Improving a Minibinder Against ArdA, One Mutation at a Time

The target is the antirestriction protein ArdA from Variovorax.

Target sequence: MPAVRLEGYIELAGYFVALCAAQGRHGWCSWAQFMPDLEFGDGCTKIPVFRHRVPGLFATKEDSLDAAFEYAYRVVEDDAIEG

Starting minibinder, 66 residues: SITADFLRRVRATPGITQDEAQKIFLDALRSNPASAAERREAGRVFFQVYVAIEQGPPALEKLLNQ

The predicted pose of the binder on its target:
Amino acid sequence: MPAVRLEGYIELAGYFVALCAAQGRHGWCSWAQFMPDLEFGDGCTKIPVFRHRVPGLFATKEDSLDAAFEYAYRVVEDDAIEG
Amino acid sequence: SITADFLRRVRATPGITQDEAQKIFLDALRSNPASAAERREAGRVFFQVYVAIEQGPPALEKLLNQ
Repeated sequence: MPAVRLEGYIELAGYFVALCAAQGRHGWCSWAQFMPDLEFGDGCTKIPVFRHRVPGLFATKEDSLDAAFEYAYRVVEDDAIEG
Repeated sequence: SITADFLRRVRATPGITQDEAQKIFLDALRSNPASAAERREAGRVFFQVYVAIEQGPPALEKLLNQ
């Protein structure tokens, strides 16, 4: 049975993070999506979600998700979520 | 609850888009008084639905049947 994780939902420095993977013709790719873990009050009219393609192609889903996890930490550390 | 209201309305909306899910979530927030902790948890659920919609119907169905 594959060691499937539930999309790799984590909380990281004030963000909800989703790690996702898909199999393409040339291997597995992955991406990370970030949403601020804000208090959703009366003034909230839009909830931003930022999506980043993780560099690389991987032989397995697990490798692609591991790369996504490492990537998400780096992007948050570098304050590069929006850009 | 925010989460229950949100999920009920998502389940009632075949072919739901990310924009529709966001509108439903914001409406559920406004309609259901809650603590900051409850709103944050509902936000986490919304985020999972938002992501699953992008992945497609099998992913959304799997999430909603947890």

Every structure and every binding outcome here is computed, not measured at the bench, so whether any of these designs really binds is unknown.

1. Problem: True or false: the variant with D to E at position 5 (helix 1) and Q to L at position 48 (helix 3) is predicted to bind the target less tightly than the starting design does.
Solution: False; it is predicted to bind more tightly, and it becomes the parent. Binder residue 5 has no steady contact with the target as either D or E. Residue 48 rests against the target's Y9 before and after. Leucine is nonpolar where glutamine is polar, which probably suits an aromatic neighbor better, but the two mutations were never separated.

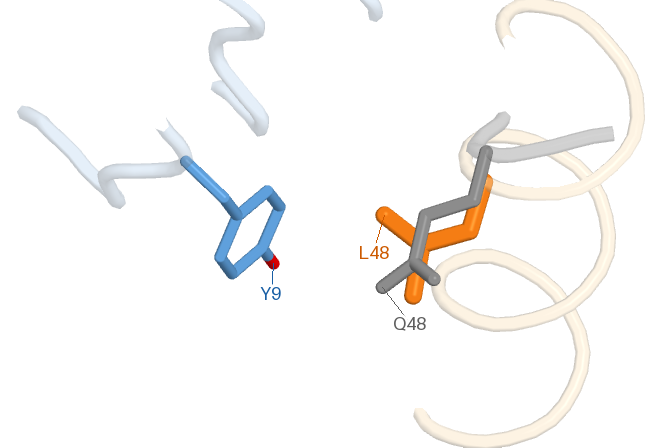
Q to L at position 48 of the binder, with the old side chain in gray, the new one in orange and the target's Y9 in blue. Dashes in these pictures mark polar contacts in a single prediction; the discussion ignores those that don't recur across predictions.

2. Problem: Describe the predicted binding consequence of R to P at position 44, in the binder's helix 3.
Solution: Decline, and a large one; the parent stays. R44 lies against the target's Y9 and F16, and P44 still touches both. What disappears is next door: the binder's R40 loses its salt bridge with the target's E11 and its packing on F16. Proline fits poorly inside a helix, so a disturbed helix 3 is a likely reason.

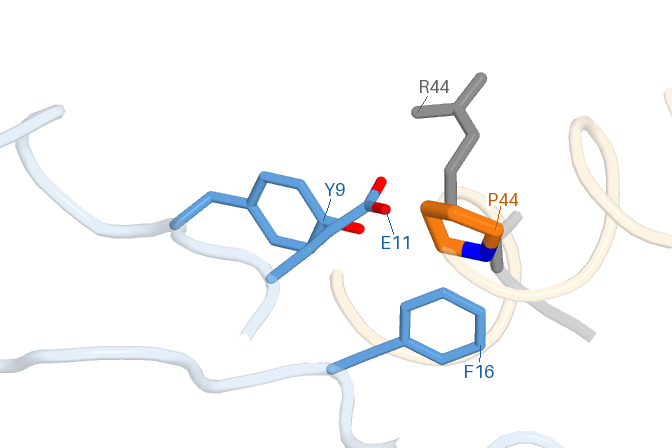
R to P at position 44, shown with target residues Y9, E11 and F16.

3. Problem: Is any binding benefit predicted from R to E at position 40, also in helix 3?
Solution: None. It's a predicted liability, and the parent is kept. R40 forms salt bridges with two acidic target residues, E11 and D37, and packs on F16. E40 still packs on F16 but puts a negative charge beside those same two acids. The binder's R44 picks up a salt bridge with E11, yet that does not rescue the variant. Repulsion between like charges probably explains the loss.

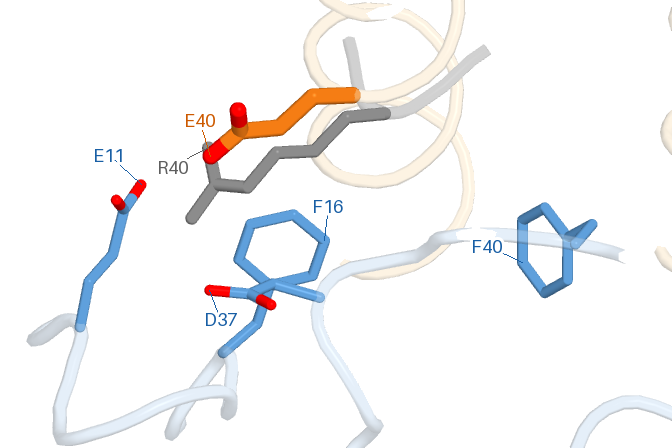
R to E at position 40, shown with target residues E11, F16, D37 and F40.

4. Problem: True or false: the G to R variant at position 43, in helix 3, is predicted to bind the target less tightly than the parent does.
Solution: False; it is predicted to bind more tightly, and it becomes the new parent. G43 has no side chain to offer and makes only slight contact with the target. R43 forms salt bridges with the target's D37 and E39, hydrogen-bonds to the backbone of L38, and packs on F16, L38, E39 and F40. A long, positively charged side chain beside two acids is a plausible source of the gain. A few contacts shift elsewhere too: the binder's R30 gains hydrogen bonds to the backbone of G41 and D42, while L29 leaves F40.

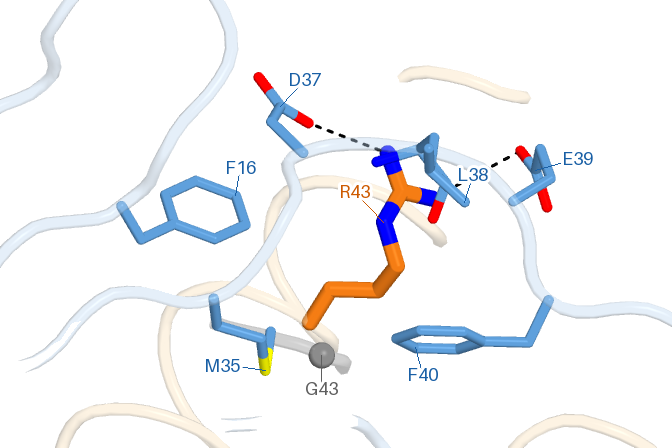
G to R at position 43, shown with target residues F16, M35, D37, L38, E39 and F40.

5. Problem: Describe the predicted binding consequence of combining R to Y at position 39 with V to G at position 51, both in helix 3.
Solution: Decline, again a large one, so the parent with R43 stands. R39 pairs with the target's E39 through a salt bridge, and Y39 has no steady contact at all. V51 packs on the target's A18, while G51 makes only faint contact with L6 and Q33. The variant gives up a charge pair and a nonpolar contact together, which probably accounts for the drop, though the share owed to each mutation is unknown.

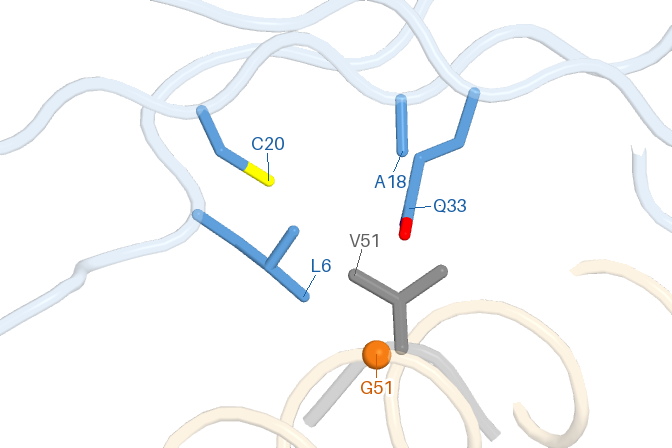
V to G at position 51, shown with target residues L6, A18, C20 and Q33.

6. Problem: Is any binding benefit predicted from R to M at position 44 together with Y to W at position 50, both in helix 3?
Solution: No benefit, no harm, by prediction; the parent is retained. M44 packs on the target's Y9 and F16 just as R44 does, and W50 packs on V49 just as Y50 does. With the same partners touched, a similar result is unsurprising. R44 has no salt bridge in the parent, so its charge may matter little here.

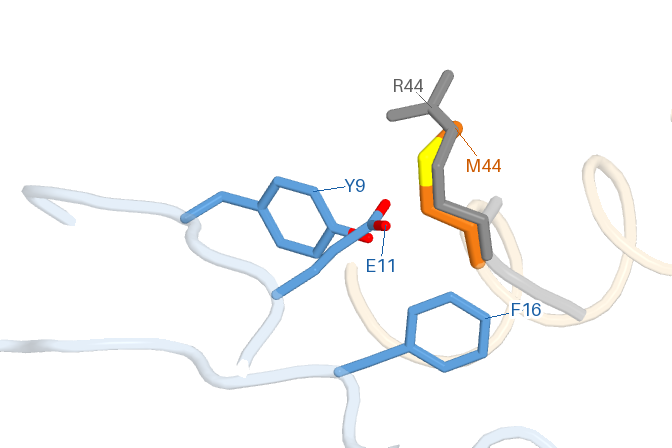
R to M at position 44, shown with target residues Y9, E11 and F16.

7. Problem: True or false: R to P at position 44, now tried in the parent that carries R43, is predicted to bind the target less tightly than that parent does.
Solution: True, it is predicted to bind less tightly, and the parent does not change. P44 keeps F16 but loses Y9. In helix 2, the binder's Q22 loses a hydrogen bond to the backbone of T45, R30 loses one to the backbone of G41, and F25 no longer packs on F40. As before, proline's poor fit within a helix is the likely culprit.

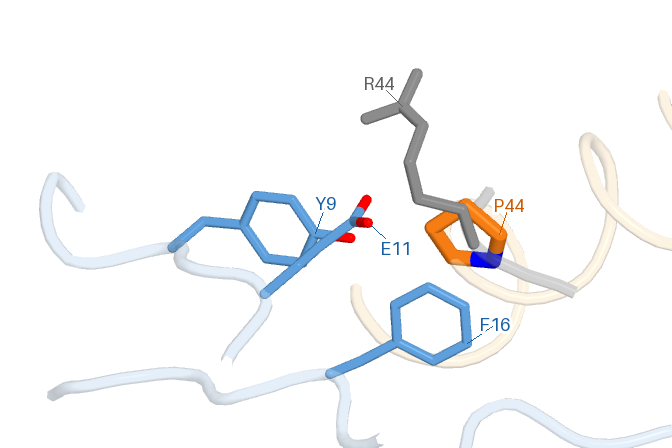
R to P at position 44 in the parent carrying R43, shown with target residues Y9, E11 and F16.

8. Problem: Describe the predicted binding consequence of L to V at position 48 plus E to Q at position 54, both in helix 3.
Solution: None; the prediction is about level with the parent, which is kept. V48 still packs on the target's Y9 and also reaches L6, so the position remains nonpolar. Q54 keeps the hydrogen bond to Q33 and trades the salt bridge with R51 for a hydrogen bond and packing. Both positions hold on to their main partners, which may be why little changes.

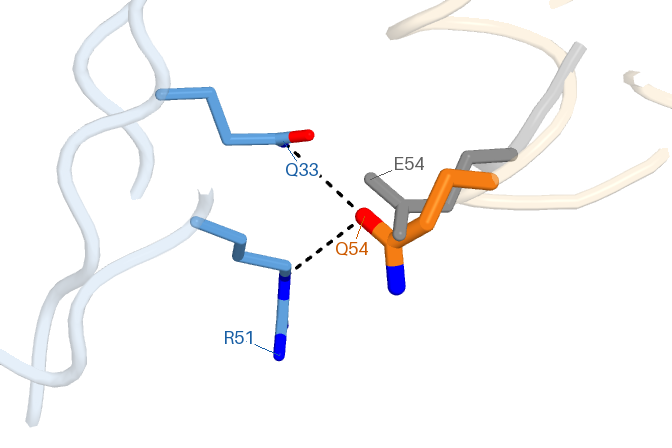
E to Q at position 54, shown with target residues Q33 and R51.

9. Problem: Is any binding benefit predicted from Q to E at position 22, in helix 2, together with R to H at position 39, in helix 3?
Solution: None. The pair is a predicted liability, and the parent remains. E22 gains a salt bridge with the target's K46 but loses the hydrogen bond to the backbone of T45. H39 still packs on the target's E39 without the salt bridge that R39 makes. The binder's R43 also loses its salt bridge with E39. Weaker charge pairing around E39 may outweigh the gain at K46, but the mutations were made together.

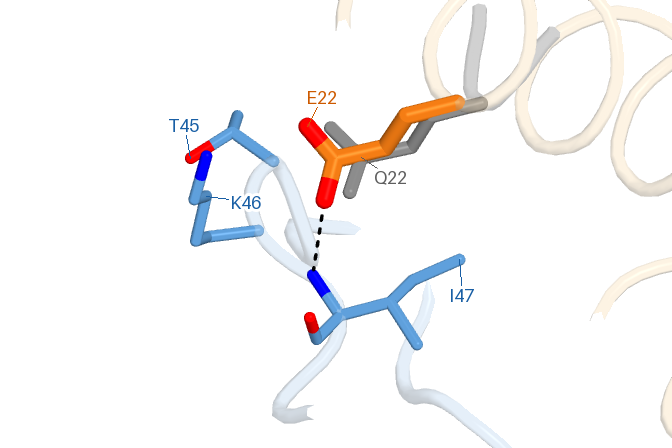
Q to E at position 22, shown with target residues T45, K46 and I47.

10. Problem: True or false: the variant with Q to M at position 22 and R to L at position 44 is predicted to bind the target less tightly than the parent does.
Solution: True, it is predicted to bind less tightly, and the parent holds. M22 still packs on the target's K46 and I47, but it cannot make the side-chain hydrogen bonds that Q22 makes to the backbone of T45 and I47. L44 touches Y9 and F16 as R44 does. The lost polarity at position 22 is a reasonable suspect, though this pairing cannot prove it.

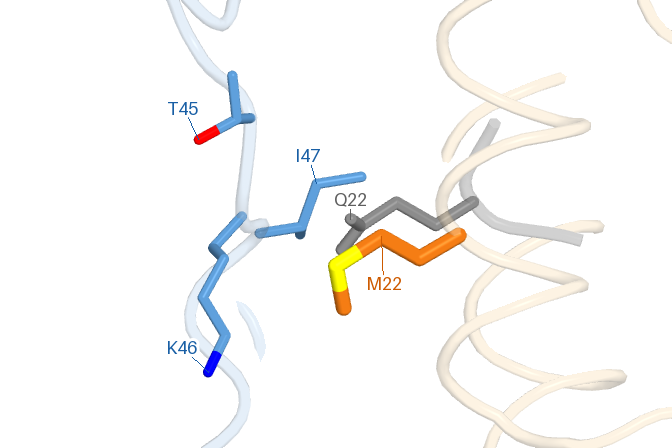
Q to M at position 22, shown with target residues T45, K46 and I47.

11. Problem: Describe the predicted binding consequence of R to W at position 43.
Solution: Decline, and a large one; the parent keeps R43. W43 finds plenty to pack on, namely the target's F16, M35, E39, F40 and I47. It has no charge, however, so the salt bridges with D37 and E39 go, along with the hydrogen bond to the backbone of L38. Here, added aromatic surface does not seem to replace a positive charge.

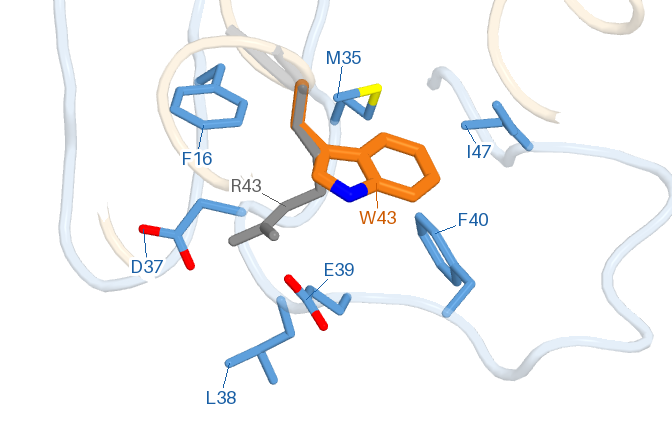
R to W at position 43, shown with target residues F16, M35, D37, L38, E39, F40 and I47.

12. Problem: Is any binding benefit predicted from L to V at position 26, in helix 2?
Solution: None. It's a predicted liability, so L26 stays in the parent. L26 packs on the target's T45 and I47, while V26 has no steady contact with the target. Valine is nonpolar too, but smaller, and it probably falls short of the surface. The binder's R30 also loses its hydrogen bond to the backbone of G41.

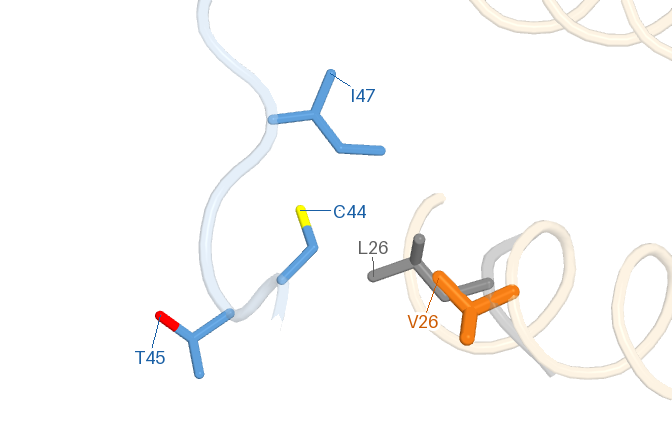
L to V at position 26, shown with target residues C44, T45 and I47.

13. Problem: True or false: the E to S variant at position 54, in helix 3, is predicted to bind the target less tightly than the parent does.
Solution: False; predicted binding is roughly equal, and the parent is unchanged. That is a surprise from the contacts alone. E54 has a salt bridge with the target's R51 and a hydrogen bond to Q33, and the small S54 keeps only a faint touch on Q33. The binder's V51 gains packing on Q33, but nothing here clearly explains why the loss costs so little.

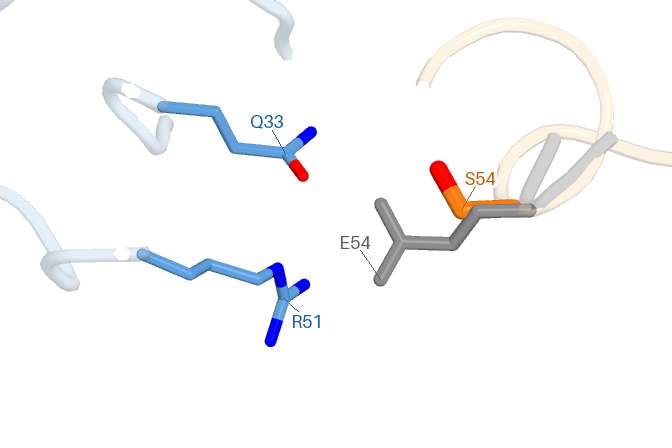
E to S at position 54, shown with target residues Q33 and R51.

14. Problem: Describe the predicted binding consequence of R to H at position 43.
Solution: Decline, and once more a large one; the parent stays as it is. H43 packs on the target's F16, M35, E39 and F40, but the salt bridges with D37 and E39 and the hydrogen bond to the backbone of L38 are gone. Histidine is shorter than arginine and mostly uncharged at neutral pH, which probably makes it a poor stand-in beside two acids.

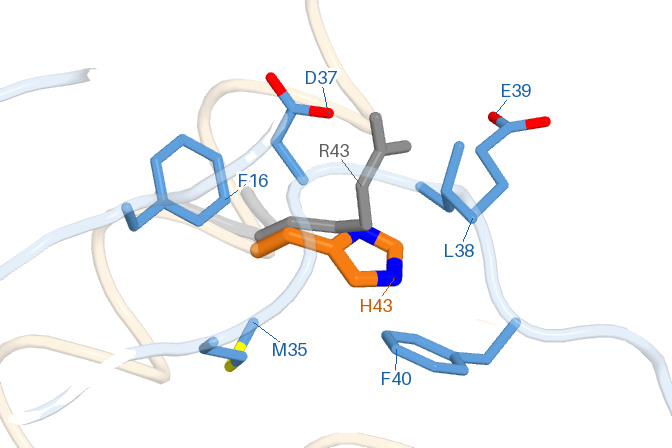
R to H at position 43, shown with target residues F16, M35, D37, L38, E39 and F40.

15. Problem: Is any binding benefit predicted from R to F at position 43 combined with L to D at position 48?
Solution: None. It's a large predicted liability, and the parent is kept. The model does not settle on a reliable placement for this variant, so its new contacts cannot be read. The mutations remove a positive charge near the target's D37 and E39 and put a negative one where a nonpolar side chain met Y9. Either change could plausibly hurt, and their effects cannot be separated.

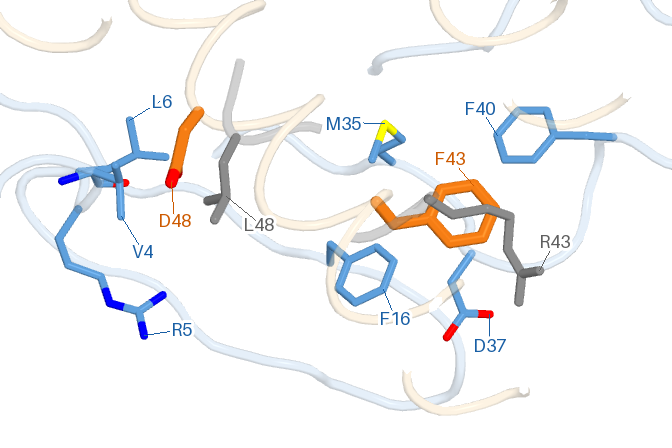
R to F at position 43 and L to D at position 48, shown with target residues V4, R5, L6, F16, M35, D37 and F40.

16. Problem: True or false: the F to R variant at position 47, in helix 3, is predicted to bind the target less tightly than the parent does.
Solution: True, it is predicted to bind far less tightly, and the parent retains F47. That phenylalanine packs on seven target residues: Y9, F16, V17, A18, Q33, F34 and M35. With R47, the model again gives no trustworthy placement. Most of those neighbors are nonpolar, so a charged side chain is probably very unwelcome among them.

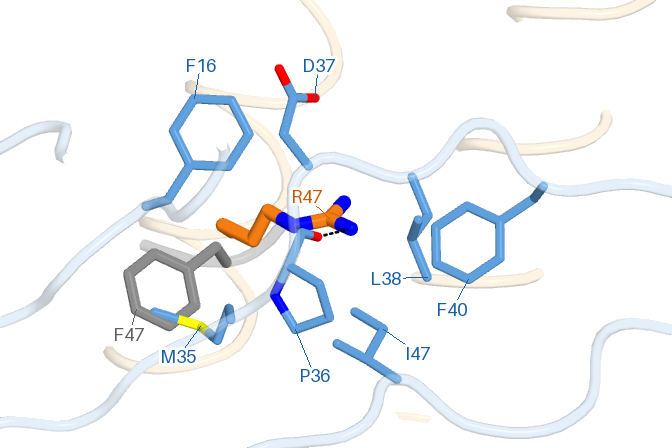
F to R at position 47, shown with target residues F16, M35, P36, D37, L38, F40 and I47.

17. Problem: Describe the predicted binding consequence of R to E at position 40 combined with R to K at position 43.
Solution: Decline; the parent remains in place. K43 keeps the positive charge, with salt bridges to the target's D37 and E39 and the hydrogen bond to the backbone of L38, though it packs on fewer residues. E40 loses both of its salt bridges and sits near D37 with a matching negative charge. That repulsion is the likelier problem, since E40 alone also fared worse in an earlier parent, but K43 was not tested by itself.

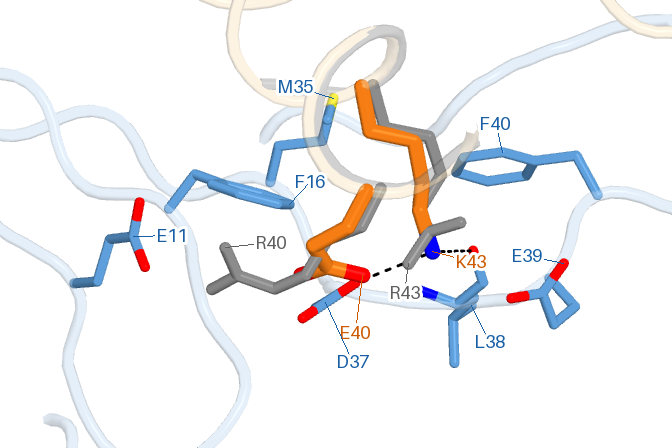
R to K at position 43 and R to E at position 40, shown with target residues E11, F16, M35, D37, L38, E39 and F40.

18. Problem: Is any binding benefit predicted from F to Y at position 46, in helix 3?
Solution: No benefit, no harm, by prediction, so the parent carries through. F46 packs on the target's M35 and I47, and Y46 packs on the same two. Tyrosine keeps the aromatic ring and adds a hydroxyl, which this spot apparently tolerates.

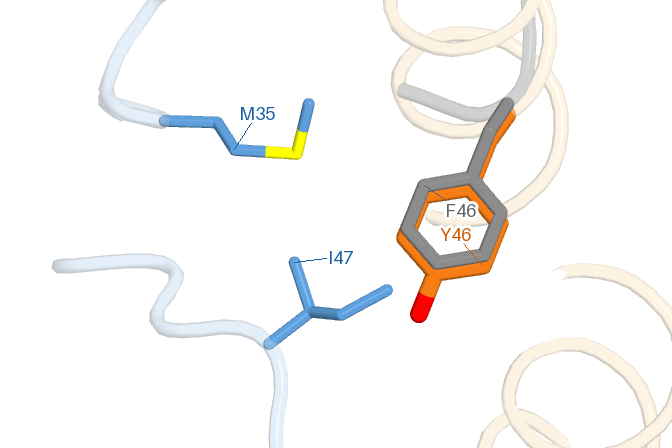
F to Y at position 46, shown with target residues M35 and I47.

The best design overall is therefore the parent from the fourth trial, which differs from the start by D5E, G43R and Q48L and is predicted to bind far better than it.

Final design: SITAEFLRRVRATPGITQDEAQKIFLDALRSNPASAAERREARRVFFLVYVAIEQGPPALEKLLNQ

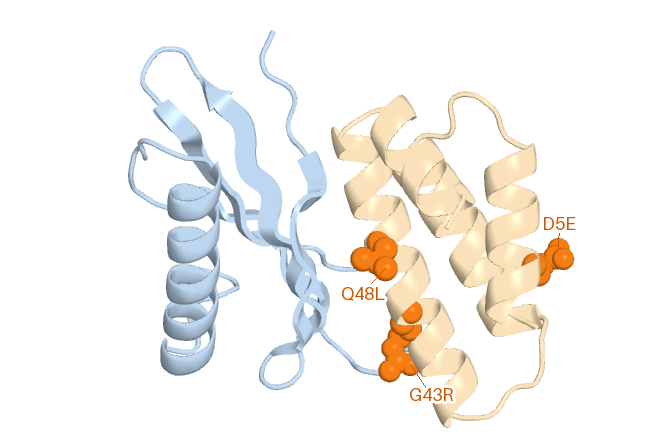
The whole final complex, with the target in pale blue, the binder in pale orange and the side chains that differ from the start as orange spheres.

What does this target want from a binder? The predictions favor a helix 3 that brings positive charge to the target's acidic residues and nonpolar bulk to its strands. Position 43 is the clearest case. Arginine beats glycine there, while tryptophan and histidine are far worse, so the site seems to want length and positive charge together. Lysine keeps the salt bridges, but it was tried only beside a harmful-looking partner. Position 40 also favors arginine, facing E11 and D37, and glutamate did poorly both times. Arginine at 39 pairs with E39, and both variants that replaced it declined, though each carried a second mutation.

Position 47 calls for a large nonpolar side chain, with phenylalanine the one to keep. Position 46 accepts phenylalanine or tyrosine, and position 48 looks comfortable with leucine or valine. In helix 2, leucine at 26 is favored over the smaller valine. Glutamine at 22 is worth keeping for its hydrogen bonds to the target's backbone, with some doubt, because both replacements came with other mutations.

Some positions look forgiving. Position 54 tolerates serine, and probably glutamine, despite the salt bridge glutamate makes. Position 44 seems to accept methionine, but not proline, which did worse in both parents. Above all, the predictions advise against negative charge facing E11 and D37, against trading the arginine at 43 for an aromatic side chain, and against charge at position 47.